Q: What is the starting design, and how does it sit on its target?

A: It is a nanobody against UbiT, a ubiquinone biosynthesis accessory factor from Burkholderiales. All structures are models, and every effect on binding comes from a computed interface score rather than an experiment.

Q: The target sequence I have is: MNASPYRLPAPVRHVLSRLPGRPGAWLFAAGLNAGLKPHLDDDSRAQLLRKRLRLAVLDAGVTFDVAWNGRSFAAVTSKTAPDVVIGATLYDLGLLATRREDPDTLFFSRRLVMEGDTELGLLIKNTLDAIDR

And the nanobody, numbered straight along its chain: EVQLVESGGGQVETGGSLRLSCQASGSVSKINKMAWFRQRPGKEREFVATIKLKSGRTTYGSSVKGRFTISRDNAKSTVYLQMNSLKPEDTAVYYCYAETLRSASWGQGTQVTVSS

Folding the sequences together gives this model.
């Protein structure tokens, strides 16, 4: 997985890495609850249980963690590695959020990258893709 | 669970054509999309084309757009890659790929060689 050739300049990355990530993680969780949660079936929800997802915003150099708590996605802070990392630029995340681009197009062109539990990553991508159908 | 078998590879002259086939077996009803990838000598595997089996929607890599066509025969659980106007840089091992909701499967690959 070729996840991260793009980086912000070092002084900017240093400042951003010190900011708390909770407002961004809260927004990520809210977006998943509004857009993805209504489309998860019982088997998908079982697979997500106690899993932690990390959104890596590749051009900003920040990450946001969320977890499925059995009913919804919630922002979390954790010292351990997440189960899956999903990476994209801010622009590409905007395309997904506004449904202006197909998740498969981003995935196959390496604009949407996944690391870790690939079955979990595929579940998320393909649930989003079924919505765009 | 899903097995993929490619066929149709071989050697062809520059400017020629080949048609690759990929037949899926096993849990074929769970497959929602299929794709072709290729690995050129000394390079990483790269995306060539994909088709969503339900809608028929296709997407192509930029280096093959306009020359290659992916198509499907859902009754036979088979996808095809029609490769036209072949160039030496199209020489690669071509892999079939399939996704279900939460899994992915790869074929064994078929060699395509385009001679100058």
């Amino acid at each position: 997985m070729n996840a991260s050739p793009y980086r912000l300049p070092a002084p900017v990355r240093h400042v951003l890495s010190r900011l708390p990530g909770r407002p961004g993680a809260w927004l990520f969780a809210a977006g998943l609850n509004a857009g993805l949660k209504p489309h998860l079936d019982d088997d998908s929800r079982a697979q997500l249980l106690r899993k932690r997802l990390r959104l890596a915003v590749l051009d900003a150099g920040v990450t946001f963690d969320v977890a499925w708590n059995g009913r919804s996605f919630a922002a979390v802070t954790s010292k351990t590695a997440p189960d899956v990392v999903i990476g994209a630029t801010l622009y590409d995340l905007g395309l997904l959020a506004t449904r202006r681009e197909d998740p498969d197009t981003l995935f196959f062109s390496r604009r949407l990258v996944m690391e870790g539990d690939t079955e979990l990553g595929l579940l998320i991508k393909n649930t989003l893709d079924a919505i765009d159908r | 669970e899903v097995q993929l078998v490619e066929s149709g590879g071989g050697q062809v002259e520059t400017g020629g054509s080949l048609r690759l086939s990929c037949q899926a077996s096993g849990s074929v009803s769970k497959i929602n999309k299929m794709a072709w990838f290729r690995q050129r000598p000394g390079k990483e595997r790269e995306f060539v084309a994909t088709i969503k089996l339900k809608s028929g929607r296709t997407t192509y890599g930029s280096s093959v757009k306009g020359r290659f066509t992916i198509s499907r025969d859902n009754a036979k659980s088979t996808v095809y890659l029609q490769m036209n106007s072949l160039k030496p840089e199209d020489t690669a091992v071509y892999y079939c790929y399939a996704e279900t909701l939460r899994s992915a499967s790869w074929g064994q690959g078929t060699q395509v060689t385009v001679s100058s």

Which residues meet?

A: The binder's Phe37, Phe47, Thr50 and Tyr97 surround the target's Phe108. Lys33 in CDR1, with Lys52 and Arg57 in CDR2, faces the target's acidic Asp102, Asp104 and Asp129, while framework Glu44 pairs with target Arg110. CDR3 meets a largely helical surface: Glu99 binds target Lys125 and Asn126, Leu101 rests on Leu123 and Asn126, and Arg102 reaches Asp43 and Gln47. Each variant is compared with the parent, the best design so far.

Q: What happens with serine in place of the binder's Thr50 and leucine in place of Arg102?

A: The variant underperforms badly in silico. It has no reliable pose, so its contacts are unknown. Serine lacks threonine's methyl beside the target's Phe108, and leucine cannot reproduce arginine's hydrogen bond to Gln47, but neither mutation can be singled out.

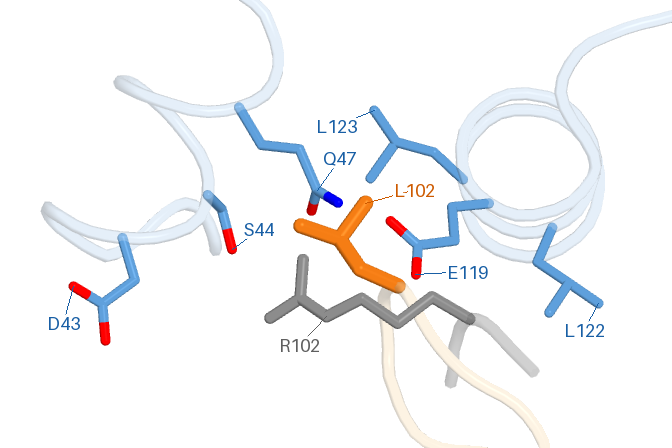
Leucine in place of Arg102 near target Asp43 and Gln47, with the old side chain gray, the new one orange and target residues blue. The close-ups each come from a single predicted structure, whose polar contacts are dashed; the text follows the consensus of the predictions, so the two can differ.

Q: And threonine in place of Arg102, with aspartate in place of Ser103?

A: Predicted binding is essentially unchanged, and the parent stays. Threonine leaves the target's Asp43 and Gln47 to lie against Glu119 and Leu123. The aspartate sits near Glu119, a like charge, where serine only grazes Leu122. Gains and losses may cancel.

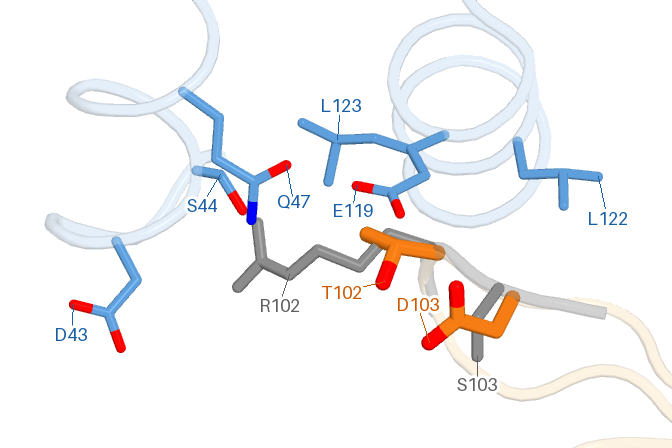
Threonine in place of Arg102 and aspartate in place of Ser103, with target Gln47, Glu119 and Leu123.

Q: What about aspartate in place of Glu99, glycine in place of Arg102 and glutamine in place of Ser103?

A: This is far inferior by the score, with no trustworthy placement on the target. Aspartate keeps the charge but may be too short to reach the target's Lys125 and Asn126, while glycine removes the side chain that meets Asp43 and Gln47.

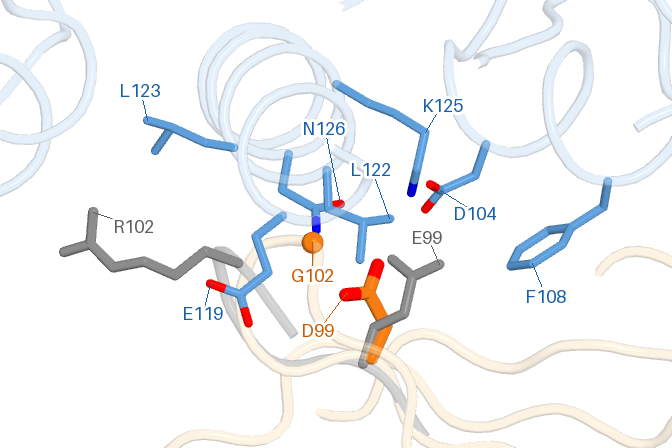
Aspartate in place of Glu99 and glycine in place of Arg102, laid onto the parent's pose near target Lys125 and Asn126.

Q: How do valine in place of Thr50, methionine in place of Leu101 and phenylalanine in place of Ser103 fare?

A: Predicted binding is improved, and this becomes the parent. Valine still touches the target's Phe108. Methionine keeps leucine's contacts, extends to Thr127 and adds a hydrogen bond between its backbone and that of Leu123. Phenylalanine leans on Glu119. The binder's Arg102 gains a salt bridge to Glu119, while Arg57 loses its bridge to target Asp102. A closer CDR3 fit may explain the gain, though the mutations share the credit.

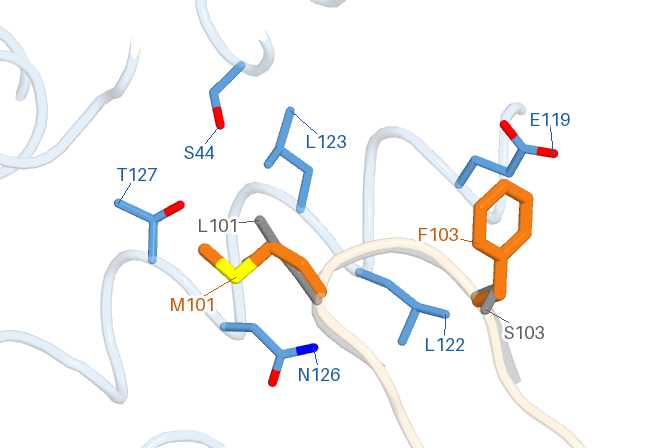
Methionine in place of Leu101 and phenylalanine in place of Ser103, with target Glu119, Leu123, Asn126 and Thr127.

Q: What of leucine in place of Lys54, leucine in place of Thr100 and isoleucine in place of Ala104?

A: The variant underperforms in silico. Position 54 makes no lasting contact either way, and position 100 keeps its backbone hydrogen bond to the target's Asn126. Isoleucine packs against Leu122, which alanine only brushes, but Met101 loses target Thr127 and Phe103 loses Glu119. The extra bulk may shift CDR3.

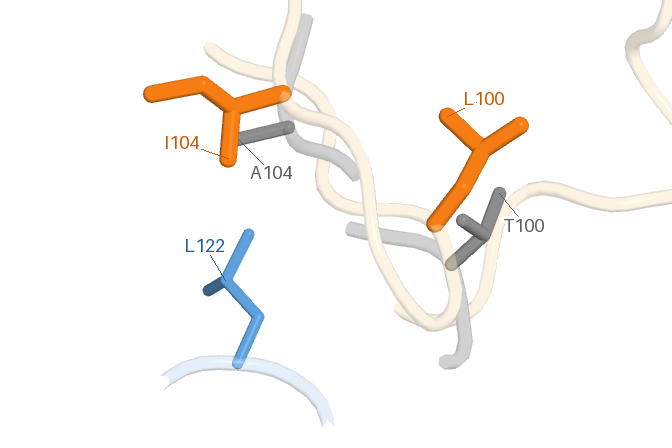
Leucine in place of Thr100 and isoleucine in place of Ala104, beside target Leu122.

Q: Suppose there is alanine in place of Val50 and arginine in place of Phe103?

A: That is superior by the score, and both mutations carry forward into a new parent. Alanine, though small, still contacts the target's Phe108. Arginine lies along Glu119 as phenylalanine does and adds a salt bridge, while the binder's Arg102 gives up its own bridge there. Combining packing with a matching charge plausibly helps, although alanine may contribute too.

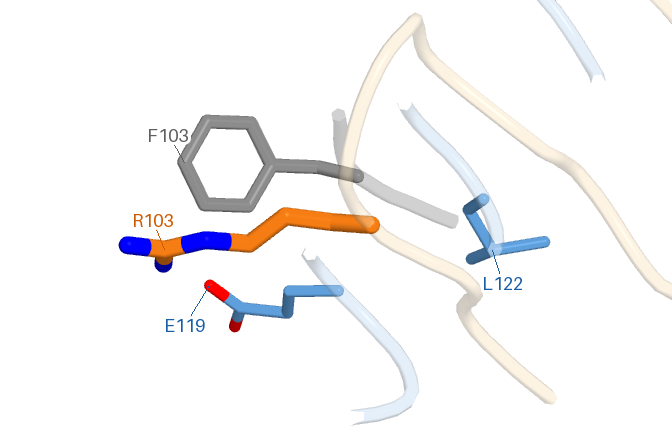
Arginine in place of Phe103, with target Glu119 and Leu122.

Q: What comes of histidine in place of Thr59, tryptophan in place of Tyr97 and glutamine in place of Thr100?

A: Predicted binding is sharply reduced. Threonine 59 scarcely reaches the target's Thr105, whereas histidine hydrogen-bonds to it and also touches Asp104 and Phe108. Tryptophan retains the Phe108 contact, and glutamine the backbone bond to Asn126. However, the binder's Arg103 loses Glu119 altogether, so the larger side chains may gain contacts in one area at the expense of another.

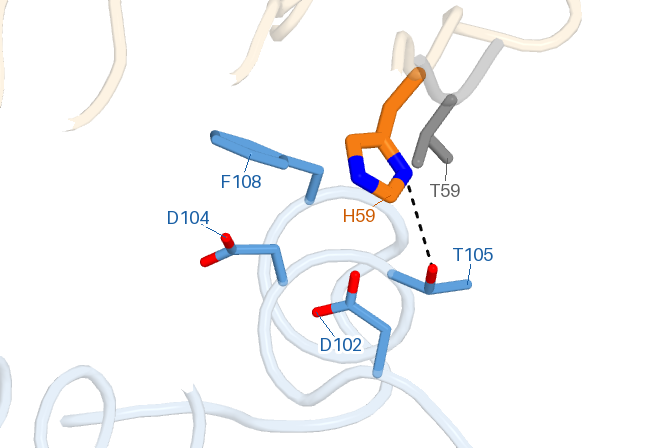
Histidine in place of Thr59, with target Asp104, Thr105 and Phe108.

Q: And tyrosine in place of Arg102, with isoleucine in place of Arg103?

A: The pair is inferior by the score. In the parent, Arg102 forms a salt bridge with the target's Asp43 and a hydrogen bond with Gln47. Tyrosine offers only packing, against Gln47, Glu119 and Leu123, and isoleucine hardly reaches Glu119 or Leu122. Losing both positive charges beside acidic residues is a likely cost.

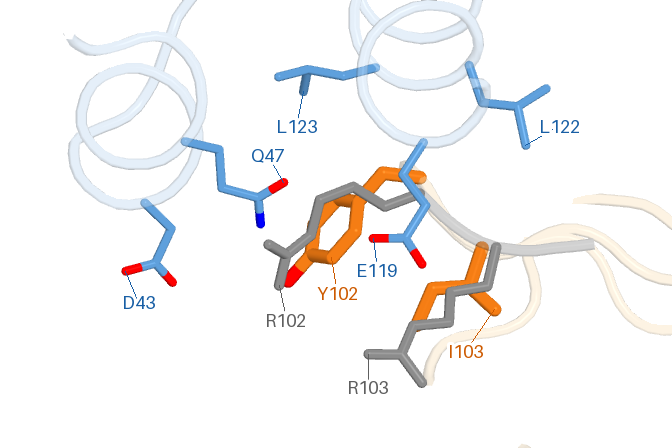
Tyrosine in place of Arg102 and isoleucine in place of Arg103, with target Asp43, Gln47, Glu119 and Leu123.

Q: How about glycine in place of Glu99 and glutamate in place of Thr100?

A: The variant falls far below the parent in silico, and its pose is uncertain. Glycine cannot make Glu99's bonds to the target's Lys125 and Asn126. Moving the acid one position along apparently does not compensate, perhaps because position 100 meets the target through its backbone.

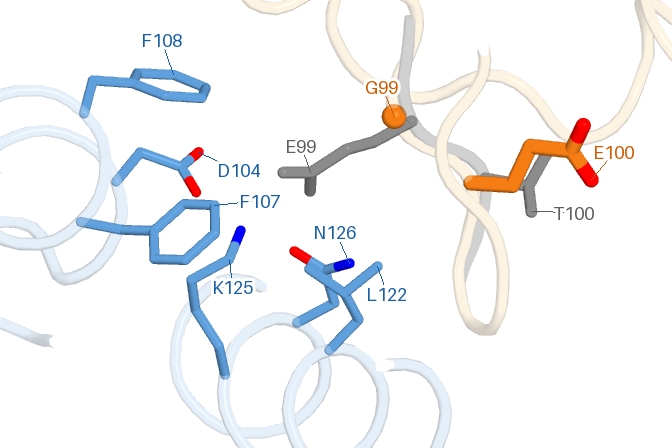
Glycine in place of Glu99 and glutamate in place of Thr100, laid onto the parent's pose near target Lys125 and Asn126.

Q: What follows from methionine in place of Lys33, glutamine in place of Met101 and phenylalanine in place of Arg102?

A: Predicted binding drops steeply. Methionine 33 keeps the target's Phe108 but loses lysine's salt bridges to Asp104 and Asp129 and its hydrogen bond to Asn126. Glutamine preserves the backbone bonds and hydrogen-bonds to Thr127, but gives up the packing around Leu123. Phenylalanine touches Gln47 and Leu123 without arginine's polar bonds, and the binder's Lys52 no longer packs against Asp104. Any of these losses could matter.

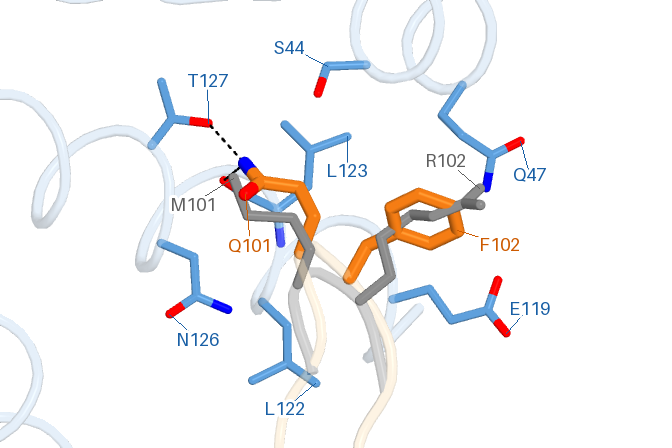
Glutamine in place of Met101 and phenylalanine in place of Arg102, with target Gln47, Leu123, Asn126 and Thr127.

Q: What about arginine in place of Lys52, glutamine in place of Glu99 and proline in place of Met101?

A: It underperforms heavily in silico, and no dependable pose emerges. Arginine keeps the charge facing the target's aspartates, but glutamine cannot form a salt bridge with Lys125. Proline lacks a backbone NH and may distort a stretch that hydrogen-bonds to Leu123 and Asn126.

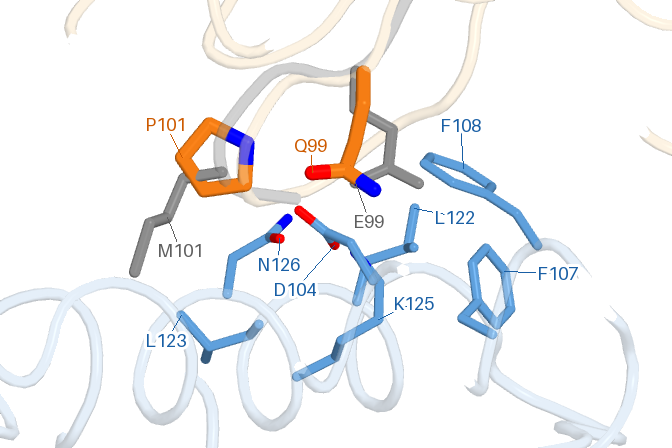
Glutamine in place of Glu99 and proline in place of Met101, laid onto the parent's pose near target Leu123, Lys125 and Asn126.

Q: And lysine in place of Thr59, phenylalanine in place of Arg102 and leucine in place of Ala104?

A: By the score, this is much inferior. The new lysine bonds to the target's Asp102 and Thr105, but the binder's Lys52 loses both Asp102 and Asp104, suggesting that the lysines compete. Phenylalanine again forfeits the bonds to Asp43 and Gln47. Added packing, from leucine on target Leu122 and Glu44 on target Arg110, does not make up the difference.

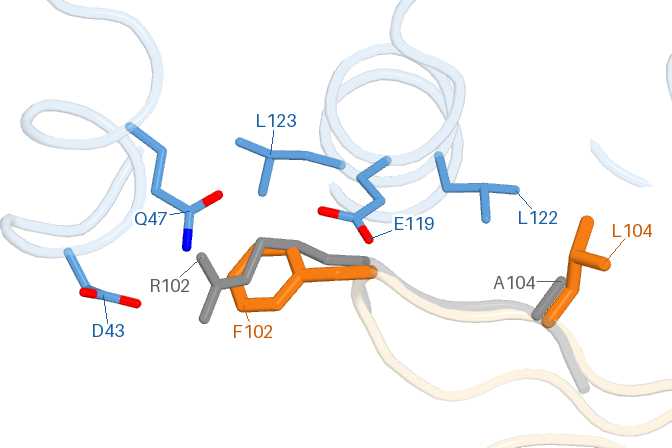
Phenylalanine in place of Arg102 and leucine in place of Ala104, with target Asp43, Gln47 and Leu122.

Q: What does histidine in place of Lys52 do alongside glutamine in place of Arg103?

A: Predicted binding is greatly reduced. Lysine bridges the target's Asp102, Asp104 and Asp129, whereas the shorter, mostly neutral histidine only skims Asp129. Glutamine touches Glu119 without a salt bridge. The binder's Arg57 picks up Asp129, but that seems a poor substitute.

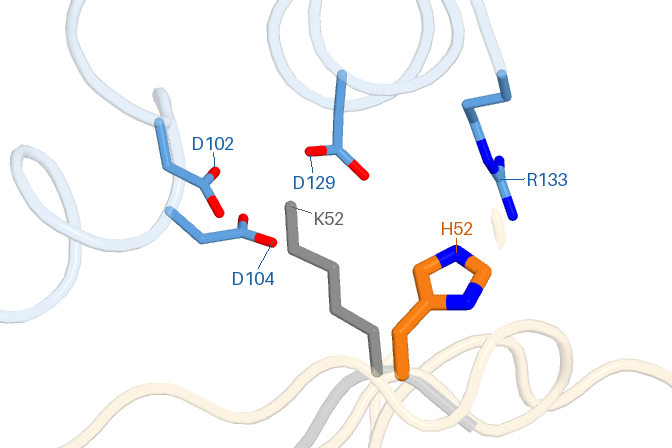
Histidine in place of Lys52, with target Asp102, Asp104 and Asp129.

Q: And glutamine in place of Lys52, with asparagine in place of Arg102?

A: This variant also underperforms by a wide margin in silico. Glutamine retains just a hydrogen bond to the target's Asp129. Asparagine hydrogen-bonds to Gln47 and touches Glu119, but loses Asp43. Neutral amides appear unable to stand in for the charge pairs.

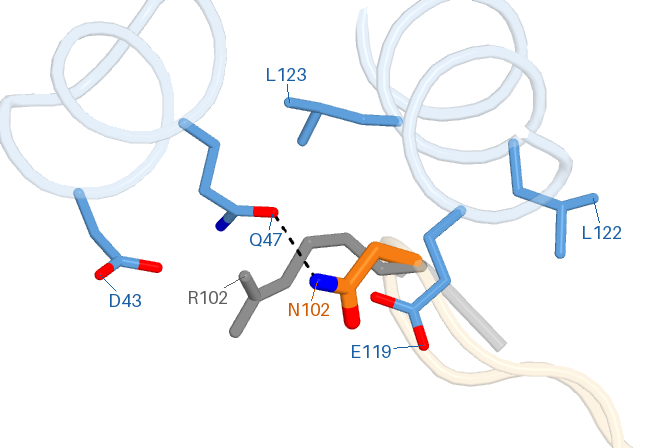
Asparagine in place of Arg102, with target Asp43, Gln47 and Glu119.

Q: How does arginine in place of Lys52 fare with serine in place of Arg103?

A: It is far inferior by the score. Arginine still pairs with the target's Asp102 and Asp129 but misses Asp104, so shape may matter as well as charge. Serine abandons Glu119 and just grazes Leu122, and the binder's Met101 loses its packing against Leu123. The blame cannot be divided between the mutations.

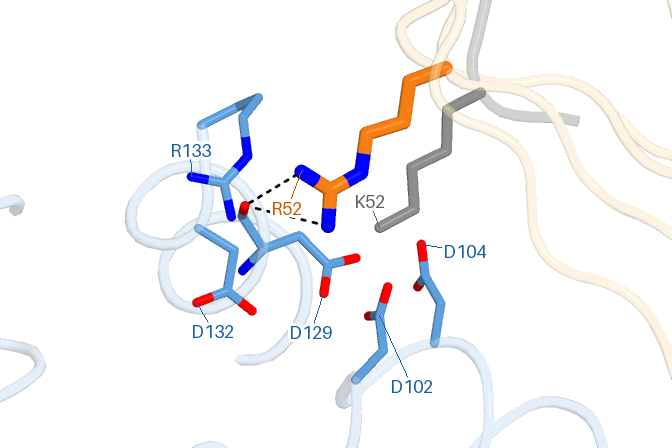
Arginine in place of Lys52, with target Asp102, Asp104 and Asp129.

Q: What about leucine in place of Lys52, arginine in place of Glu99 and proline in place of Arg102?

A: Predicted binding is severely reduced, leaving no credible pose to inspect. Leucine and proline remove the charges that pair with the target's aspartates, and arginine would presumably be repelled by Lys125.

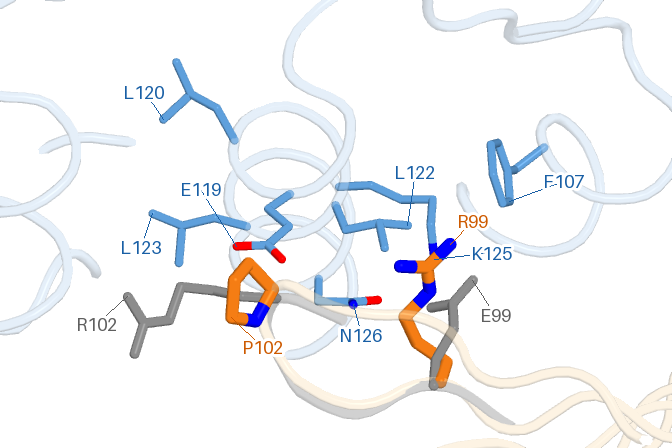
Arginine in place of Glu99 and proline in place of Arg102, laid onto the parent's pose near target Leu123, Lys125 and Asn126.

Q: And asparagine in place of Lys52, with leucine in place of Thr59?

A: The variant underperforms in silico. Asparagine makes only glancing contact with the target's Asp104 and Asp129, and the salt bridges vanish. Leucine packs against Asp104, and the binder's Ala35 now touches Phe108. That packing may soften the loss, but the contacts do not settle why the drop is smaller than with other Lys52 replacements.

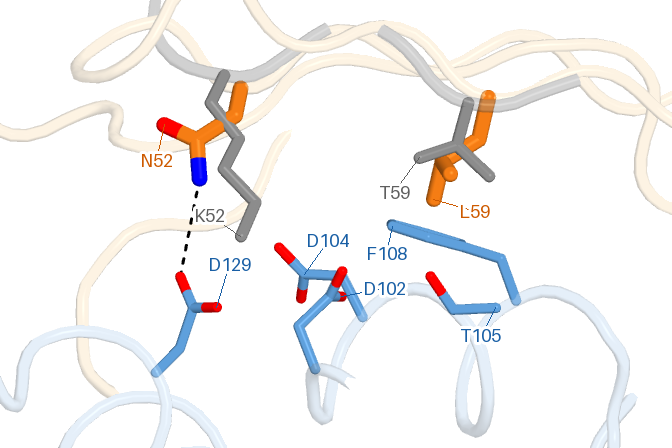
Asparagine in place of Lys52 and leucine in place of Thr59, with target Asp102, Asp104, Phe108 and Asp129.

Q: Which design is best overall?

A: The one with alanine in place of Thr50, methionine in place of Leu101 and arginine in place of Ser103. It outperforms the start in silico, and its predicted interface is moderately confident.

Its sequence is: EVQLVESGGGQVETGGSLRLSCQASGSVSKINKMAWFRQRPGKEREFVAAIKLKSGRTTYGSSVKGRFTISRDNAKSTVYLQMNSLKPEDTAVYYCYAETMRRASWGQGTQVTVSS

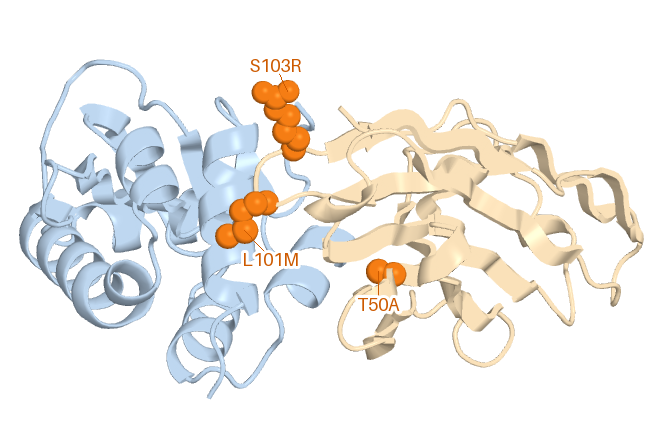
The whole final complex, with the target pale blue, the binder pale orange and the side chains that differ from the start as orange spheres.

Q: What does this target want from a binder?

A: The predictions favor lysines at binder positions 33 and 52 against the target's acidic cluster, and glutamate at 99 against its Lys125 and Asn126. Every variant replacing one of these does worse, though always with other mutations present, and those lacking Glu99 have no reliable pose.

They also favor aromatics at 37, 47 and 97 around the target's Phe108, with alanine sufficient at 50. In CDR3, methionine at 101 suits Leu123 and Thr127, and arginine at 103 suits Glu119. Arginine at 102 complements Asp43 and Gln47, although one variant with threonine there holds level.

The predictions argue against removing those charge pairs, putting proline in CDR3, or adding bulk at 59 or 104, where new contacts come only in variants that lose established ones.